# Side-chain choices in a minibinder for a phage tail protein

A mostly hydrophobic surface with an arginine in its midst poses two problems for a binder: covering nonpolar side chains closely enough to exclude water, and accommodating a charged group that needs water or polar partners. Here that surface belongs to a tail protein from an unclassified Caudoviricetes virus, and the binder is a helical miniprotein of 92 residues.

Target sequence, possibly one domain of the protein: MKPVPLPTPIKRTPGPEGEDRDVKEVTFREPKGGDLRGFETIAILRMDYNAHRTLIPRICPQVTANDIDAMDPKTLLALQTEVVGFFVE

Starting binder sequence: SEELYRELVRSFGSPREAFNFINVLARASLRPGGRALPFARRRYPEQADELTRVVARVAVESGQADRAARIARRSGDRELERAVREVRREAS

A model of the two together, with the target as the first chain:
């Protein structure tokens, strides 16, 4: 599992006593074959938005597809870079 | 494989896509970035120096300048080797 600090935290509803629940760091697990269903692996390397939007929540449960849609480009790029890393040496 | 990188680079419609790809690939893993770089340079010869400097900057910024130089030497990539030296000098 590989921790990734987020340049911009993902906002979350605070806890019952105002606790900060924002996601400041996420952990990726290594993708398995079942995680790759529904898109071509080459699409990950091509930086296809839908491929990354599909794969990221499967291997990083802290992040939803809706989070990805609302994410700033710098933070999204950080996640996409980690994803590409699983498909290269 | 190098064939994969060749096909990906051929599929781009602009130099901007090549810069994005090379930057992301090198940040994810330096050696694949160095292996893909010659295909990007050949596809976009007018941007070849700047594409090379992208990999060099990633290497220097991540403290991997010596590793990048070794990768360049092993692959015979004189342009990358030179770019690493230049970017390293600029950063000092």
């Amino acid at each position: 599992m590989k921790p990734v600090p987020l340049p911009t935290p993902i906002k979350r509803t605070p806890g019952p006593e105002g606790e900060d629940r924002d996601v400041k760091e996420v952990t990726f697990r290594e993708p398995k074959g079942g995680d790759l269903r529904g898109f071509e692996t080459i699409a990950i390397l091509r930086m296809d938005y839908n491929a990354h939007r599909t794969l990221i929540p499967r291997i990083c449960p802290q992040v939803t597809a809706n989070d990805i849609d609302a994410m700033d480009p710098k933070t999204l790029l950080a996640l996409q870079t980690e994803v590409v890393g699983f498909f290269v040496e | 494989s190098e064939e994969l990188y060749r096909e990906l680079v051929r599929s781009f419609g602009s130099p901007r896509e090549a810069f994005n790809f090379i930057n992301v690939l090198a940040r994810a893993s330096l050696r694949p970035g160095g292996r893909a770089l010659p295909f990007a340079r050949r596809r976009y010869p007018e941007q070849a120096d700047e594409l090379t400097r992208v990999v060099a900057r990633v290497a220097v910024e991540s403290g991997q300048a010596d590793r990048a130089a070794r990768i360049a030497r092993r692959s015979g990539d004189r342009e990358l080797e030179r770019a690493v030296r230049e970017v390293r000098r600029e950063a000092s």

The site draws on two largely helical stretches of the target, one bearing I42, L45, R46 and M47, the other L77, Q80, T81, V84, G85, F87 and V88. All structures and binding effects described here come from computation, not from experiment. Each variant is built on and compared with the parent, meaning the best design up to that point. The first parent is the starting design, which has no reliably predicted position on the target.

1. L8V is predicted to be highly favorable for binding. The binder now takes up a defined position, with V8, in its first helix, against target I42, L45 and R46. Valine is one carbon shorter than leucine and still nonpolar, so it plausibly lets the helix approach this patch without crowding. This variant becomes the parent.

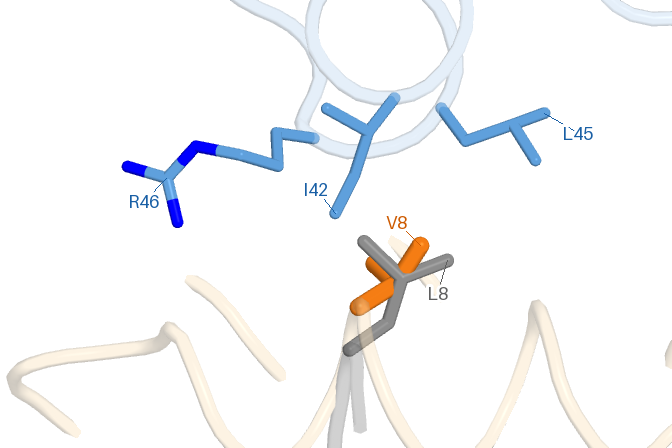
L8V near target I42, L45 and R46, with the old side chain in gray, the new one in orange and target residues in blue. These views use one predicted model apiece and draw its polar contacts as dashes; only those that persist from model to model count as bonds in the text.

2. The modeled complex suggests that Y5I loosens binding relative to the parent. Y5, in the binder's first helix, only grazes target V88, and I5 makes no lasting contact with the target. The ring may offer reach or support that isoleucine lacks. Y5 stays.

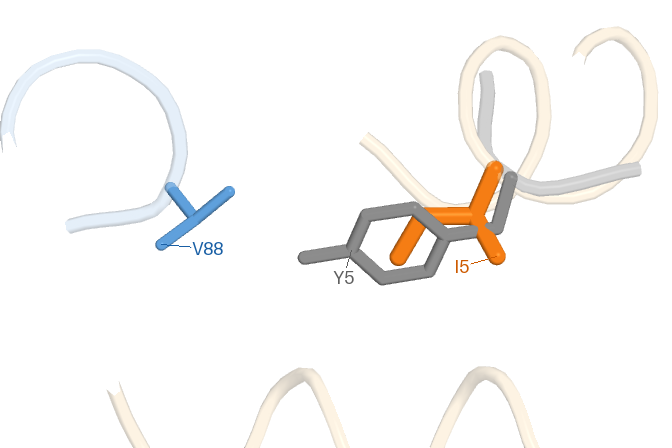
Y5I, shown with target V88.

3. As a variant of the parent, L25W+A28L is expected to be a much weaker binder. In the parent's second helix, L25 rests on target V88 and A28 on target V84. With both enlarged, the binder can no longer be placed reliably. Crowding is a reasonable explanation, but this pair cannot assign it to either replacement. Neither is kept.

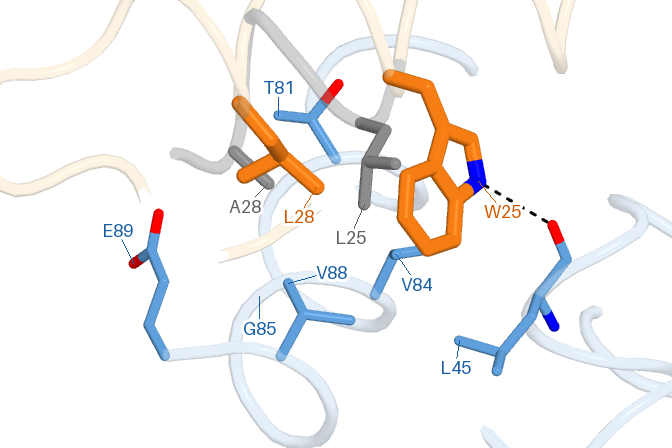
L25W+A28L, shown with target L45, T81, V84, G85, V88 and E89.

4. With E7L+V8W in place, computed binding is far weaker than for the parent. Binder E7 brushes target I42 in the parent, while V8 sits against target I42, L45 and R46. The variant has no well-defined complex. Tryptophan may be too bulky where valine outperforms leucine, although removing the glutamate could also matter. The parent stands.

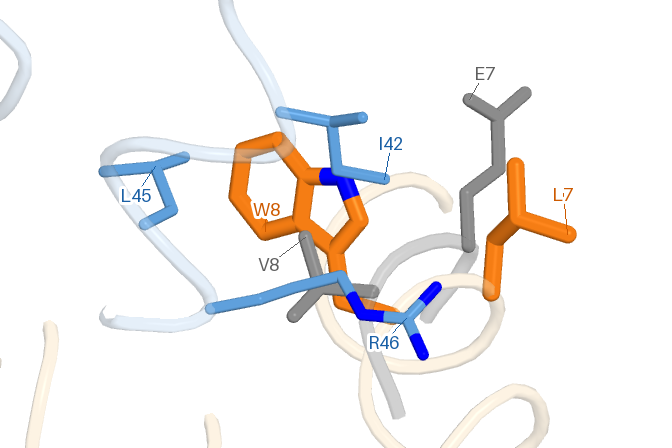
E7L+V8W, shown with target I42, L45 and R46.

5. Modeled with the target, the L4Y variant appears to bind much more weakly. L4, in the binder's first helix, lies against target L45, whereas Y4 merely skims target I42. Elsewhere, a salt bridge forms between binder R31 and target E89, and one between binder E17 and target R46 disappears. These changes hint that the larger ring shifts how the binder sits. L4 stays.

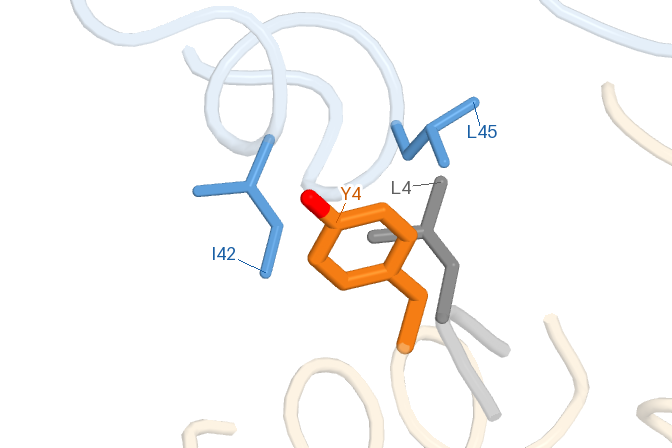
L4Y, shown with target I42 and L45.

6. F12Y is predicted to be strongly unfavorable for binding. F12, in a binder loop, lies against target R46, but with tyrosine there is no dependable binding arrangement. The only addition is a hydroxyl, which may lack room or a hydrogen-bond partner. F12 is retained.

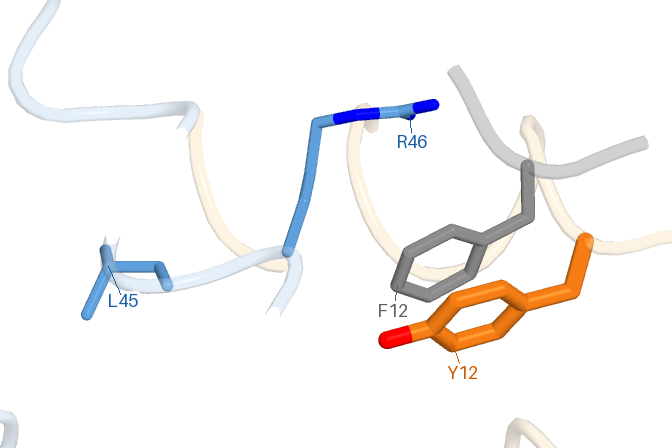
F12Y, shown with target L45 and R46.

7. Modeling suggests that S29V greatly loosens binding compared with the parent. S29, another binder loop residue, lightly touches target V88 and E89, and the variant's position on the target is uncertain. Such light contacts do not explain so large an effect, though branched valine might disturb the loop's shape. S29 stays.

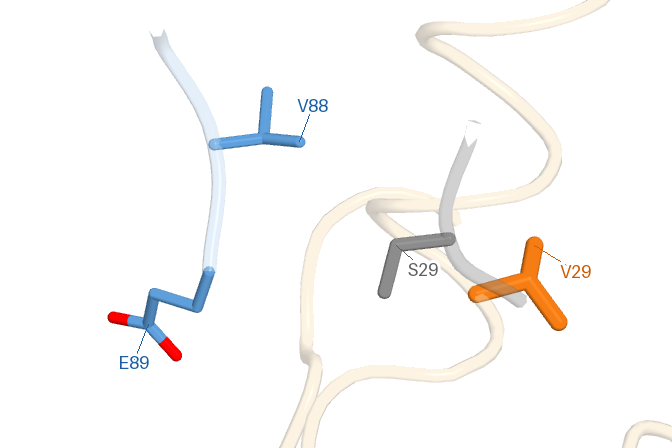
The S29V variant laid onto the parent's pose, with target V88 and E89.

8. F21L is expected to make a far weaker binder than the parent. Both side chains reach target L45 from the binder's second helix, but farther along that helix L25 loses target V88 and A28 loses target V84. Trading a flat ring for a branched chain may reposition the helix even while the local contact survives. The replacement is dropped.

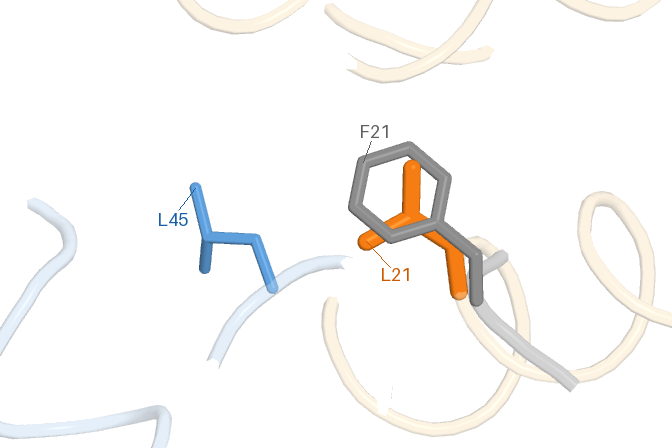
F21L, shown with target L45.

9. With Y5F+A28E in place, predicted binding is much weaker than for the parent. Binder Y5 grazes target V88 and binder A28 meets target V84 in the parent, but no convincing complex emerges for the variant. Placing a carboxylate against valine could be costly, yet that effect cannot be separated from losing the tyrosine hydroxyl. Neither replacement is kept.

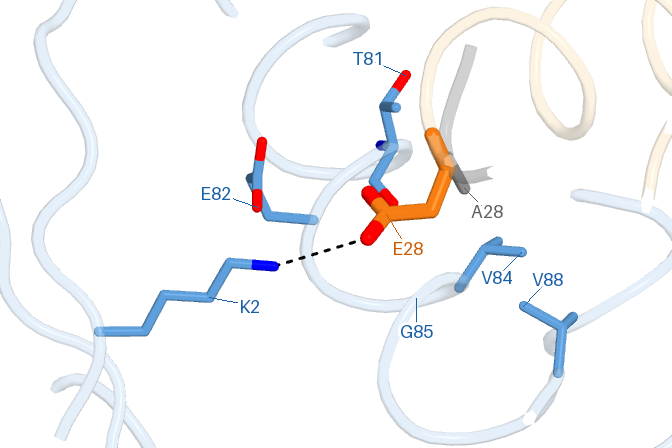
A28E, shown with target K2, T81, E82, V84, G85 and V88.

10. The Y5A variant appears, in modeling, to bind far more weakly. Where the parent's Y5 lightly touches target V88, the variant finds no settled position. Since alanine fares worse than isoleucine, bulk here may support the binder's own structure. The light contact alone does not account for the result. Y5 stays.

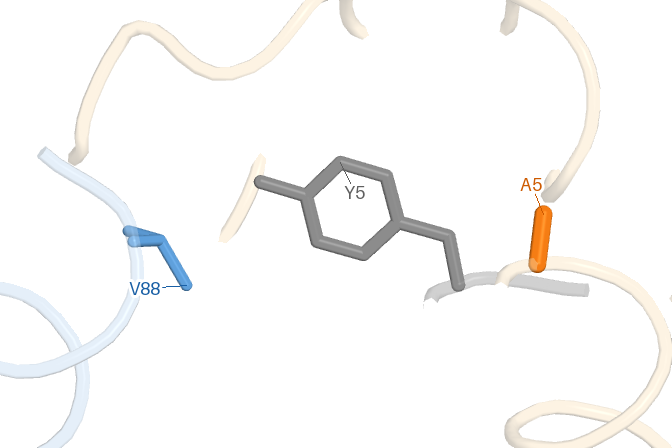
Y5A, shown with target V88.

11. N23Y is computed to be unfavorable for binding. N23, in the binder's second helix, scarcely reaches target L77, while Y23 packs against it. That looks like a useful hydrophobic gain, so the contacts do not explain the loss. The parent is unchanged.

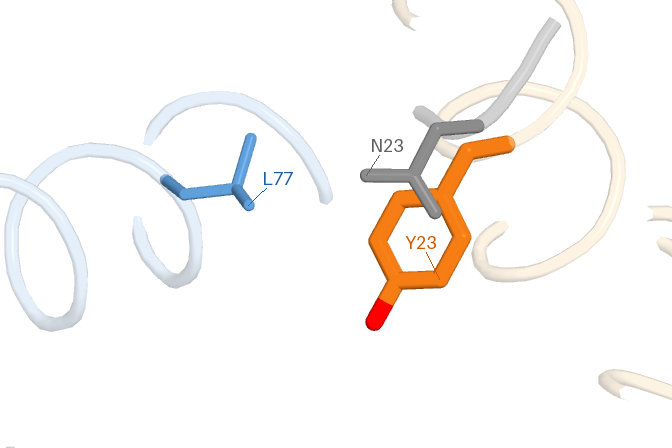
N23Y, shown with target L77.

12. The modeled complex suggests that V8T+P32A tightens binding relative to the parent. Binder T8 keeps target L45 and R46 but gives up I42. A32, in the binder's third helix, rests on target V88 as proline does, and binder Y5 now packs against target L45 and V88. Threonine retains valine's branched shape while adding a hydroxyl, and alanine lifts proline's backbone constraint. Either could help the binder settle, so the credit belongs to the pair. This variant becomes the parent.

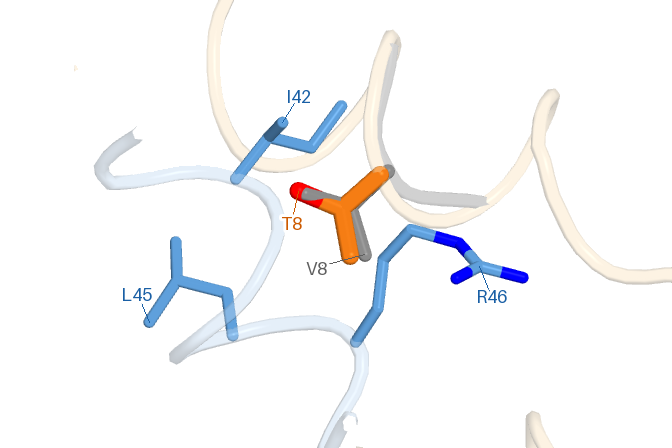
V8T, shown with target I42, L45 and R46.

13. As a variant of this parent, F21S is predicted to be a stronger binder. Binder F21 lies against target L45, whereas S21 hydrogen-bonds to that residue's backbone and contacts target R46. Meanwhile, binder Y5 loses target L45, and binder S11 loses its backbone and side-chain hydrogen bonds to target R46. A small polar residue close to the target backbone apparently outweighs those losses, and offers a side-chain bond that leucine cannot. F21S is carried forward.

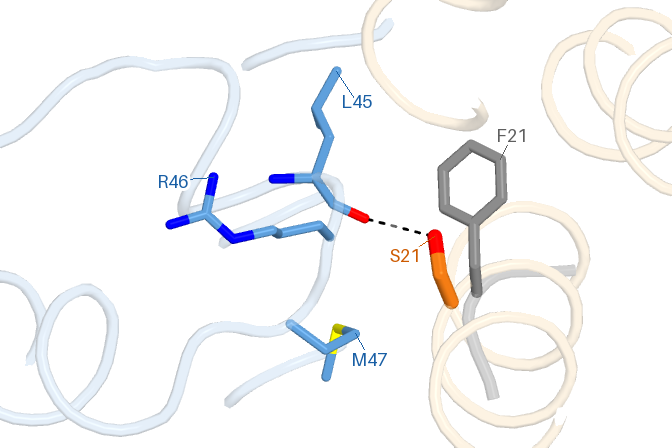
F21S, shown with target L45, R46 and M47.

14. With S21W in place, modeled binding is far weaker than for the parent. Binder W21 still hydrogen-bonds to the backbone of target L45 but no longer packs against target R46. The bond alone therefore seems insufficient, and serine's compact fit probably matters too. S21 stays.

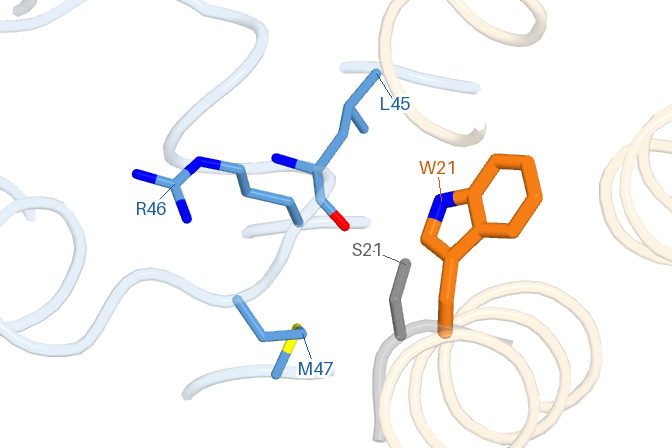
S21W, shown with target L45, R46 and M47.

15. Modeled in complex, the A28L variant appears to be a much weaker binder. Binder A28 contacts target V84, and L28 adds target T81 and G85. However, binder A32 loses target V88, and binder E17 comes near the likewise negative target D48. Leucine may act as a wedge that displaces the rest of the interface. A28 stays.

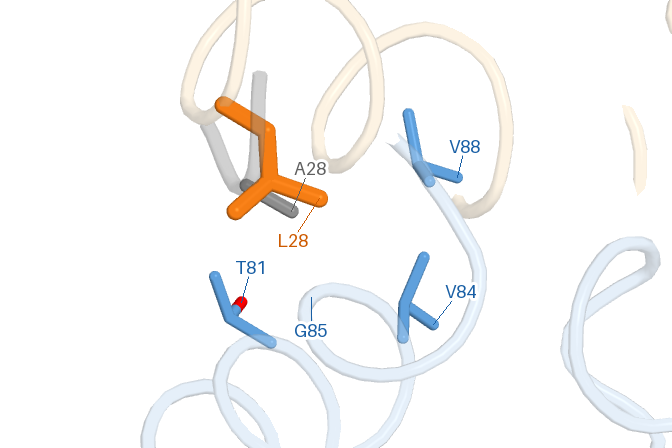
A28L, shown with target T81, V84, G85 and V88.

16. L4I is predicted to be neutral for binding. Binder I4 preserves the contact with target L45 and adds target I42. This position seems to accept either aliphatic isomer, in contrast to the larger, more polar tyrosine. With no clear gain, the parent keeps L4.

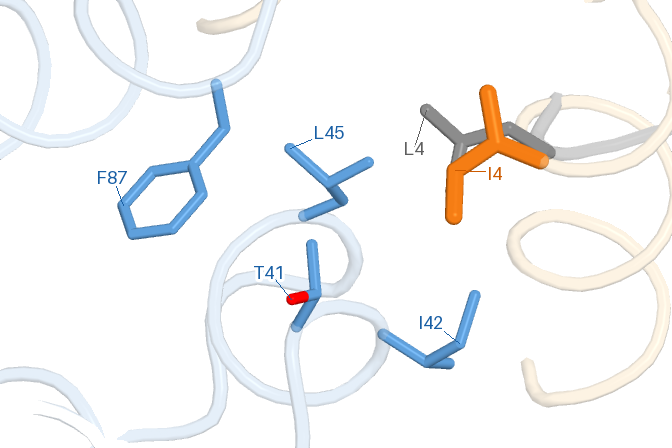
L4I, shown with target T41, I42, L45 and F87.

17. The modeled complex suggests that A28Q loosens binding sharply relative to the parent. Like leucine, binder Q28 extends beyond target V84 to T81 and G85. Because polar and nonpolar replacements both fare badly here, size is the likeliest shared problem. A28 is retained.

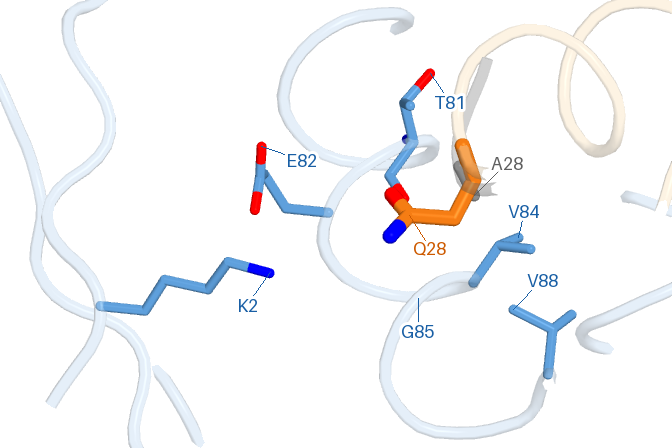
A28Q, shown with target K2, T81, E82, V84, G85 and V88.

The best design overall is variant 13, which is L8T+F21S+P32A relative to the start. It has a confidently modeled interface and is predicted to bind far better than the starting design.

Final binder sequence: SEELYRETVRSFGSPREAFNSINVLARASLRAGGRALPFARRRYPEQADELTRVVARVAVESGQADRAARIARRSGDRELERAVREVRREAS

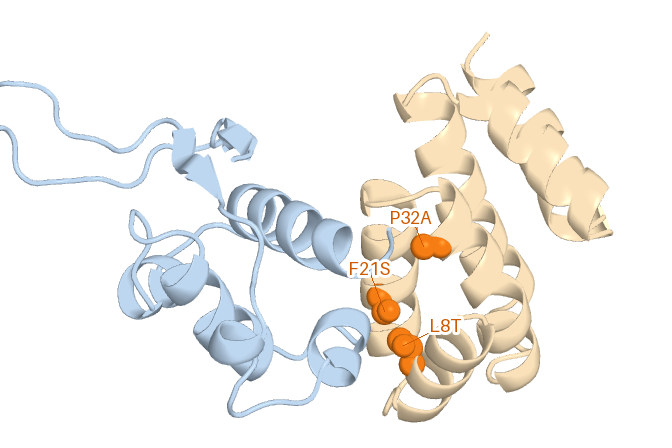
The whole final complex, with the target in pale blue, the binder in pale orange and side chains that differ from the start as orange spheres.

The predictions favor a binder that meets both stretches of this target with compact residues at the close approaches. Around target L45 and R46, they favor leucine or isoleucine at binder position 4, a small branched threonine or valine at 8, phenylalanine at 12, and serine at 21 to hydrogen-bond to the target backbone. Across the other stretch, they favor alanine at binder position 28 against target V84, with A32, tested only alongside T8, against target V88. Binder V24 covers target M47, T81 and V84, and binder R27 meets target L77, although no alternatives to either are tested.

The predictions argue against enlarging binder position 28, placing leucine at 8 or leucine or tryptophan at 21, introducing tyrosine at 4, 12 or 23, removing the ring at 5, and putting valine at 29. Extra contacts alone are a poor guide here, since a side chain that touches more of the target can still spoil the modeled fit elsewhere.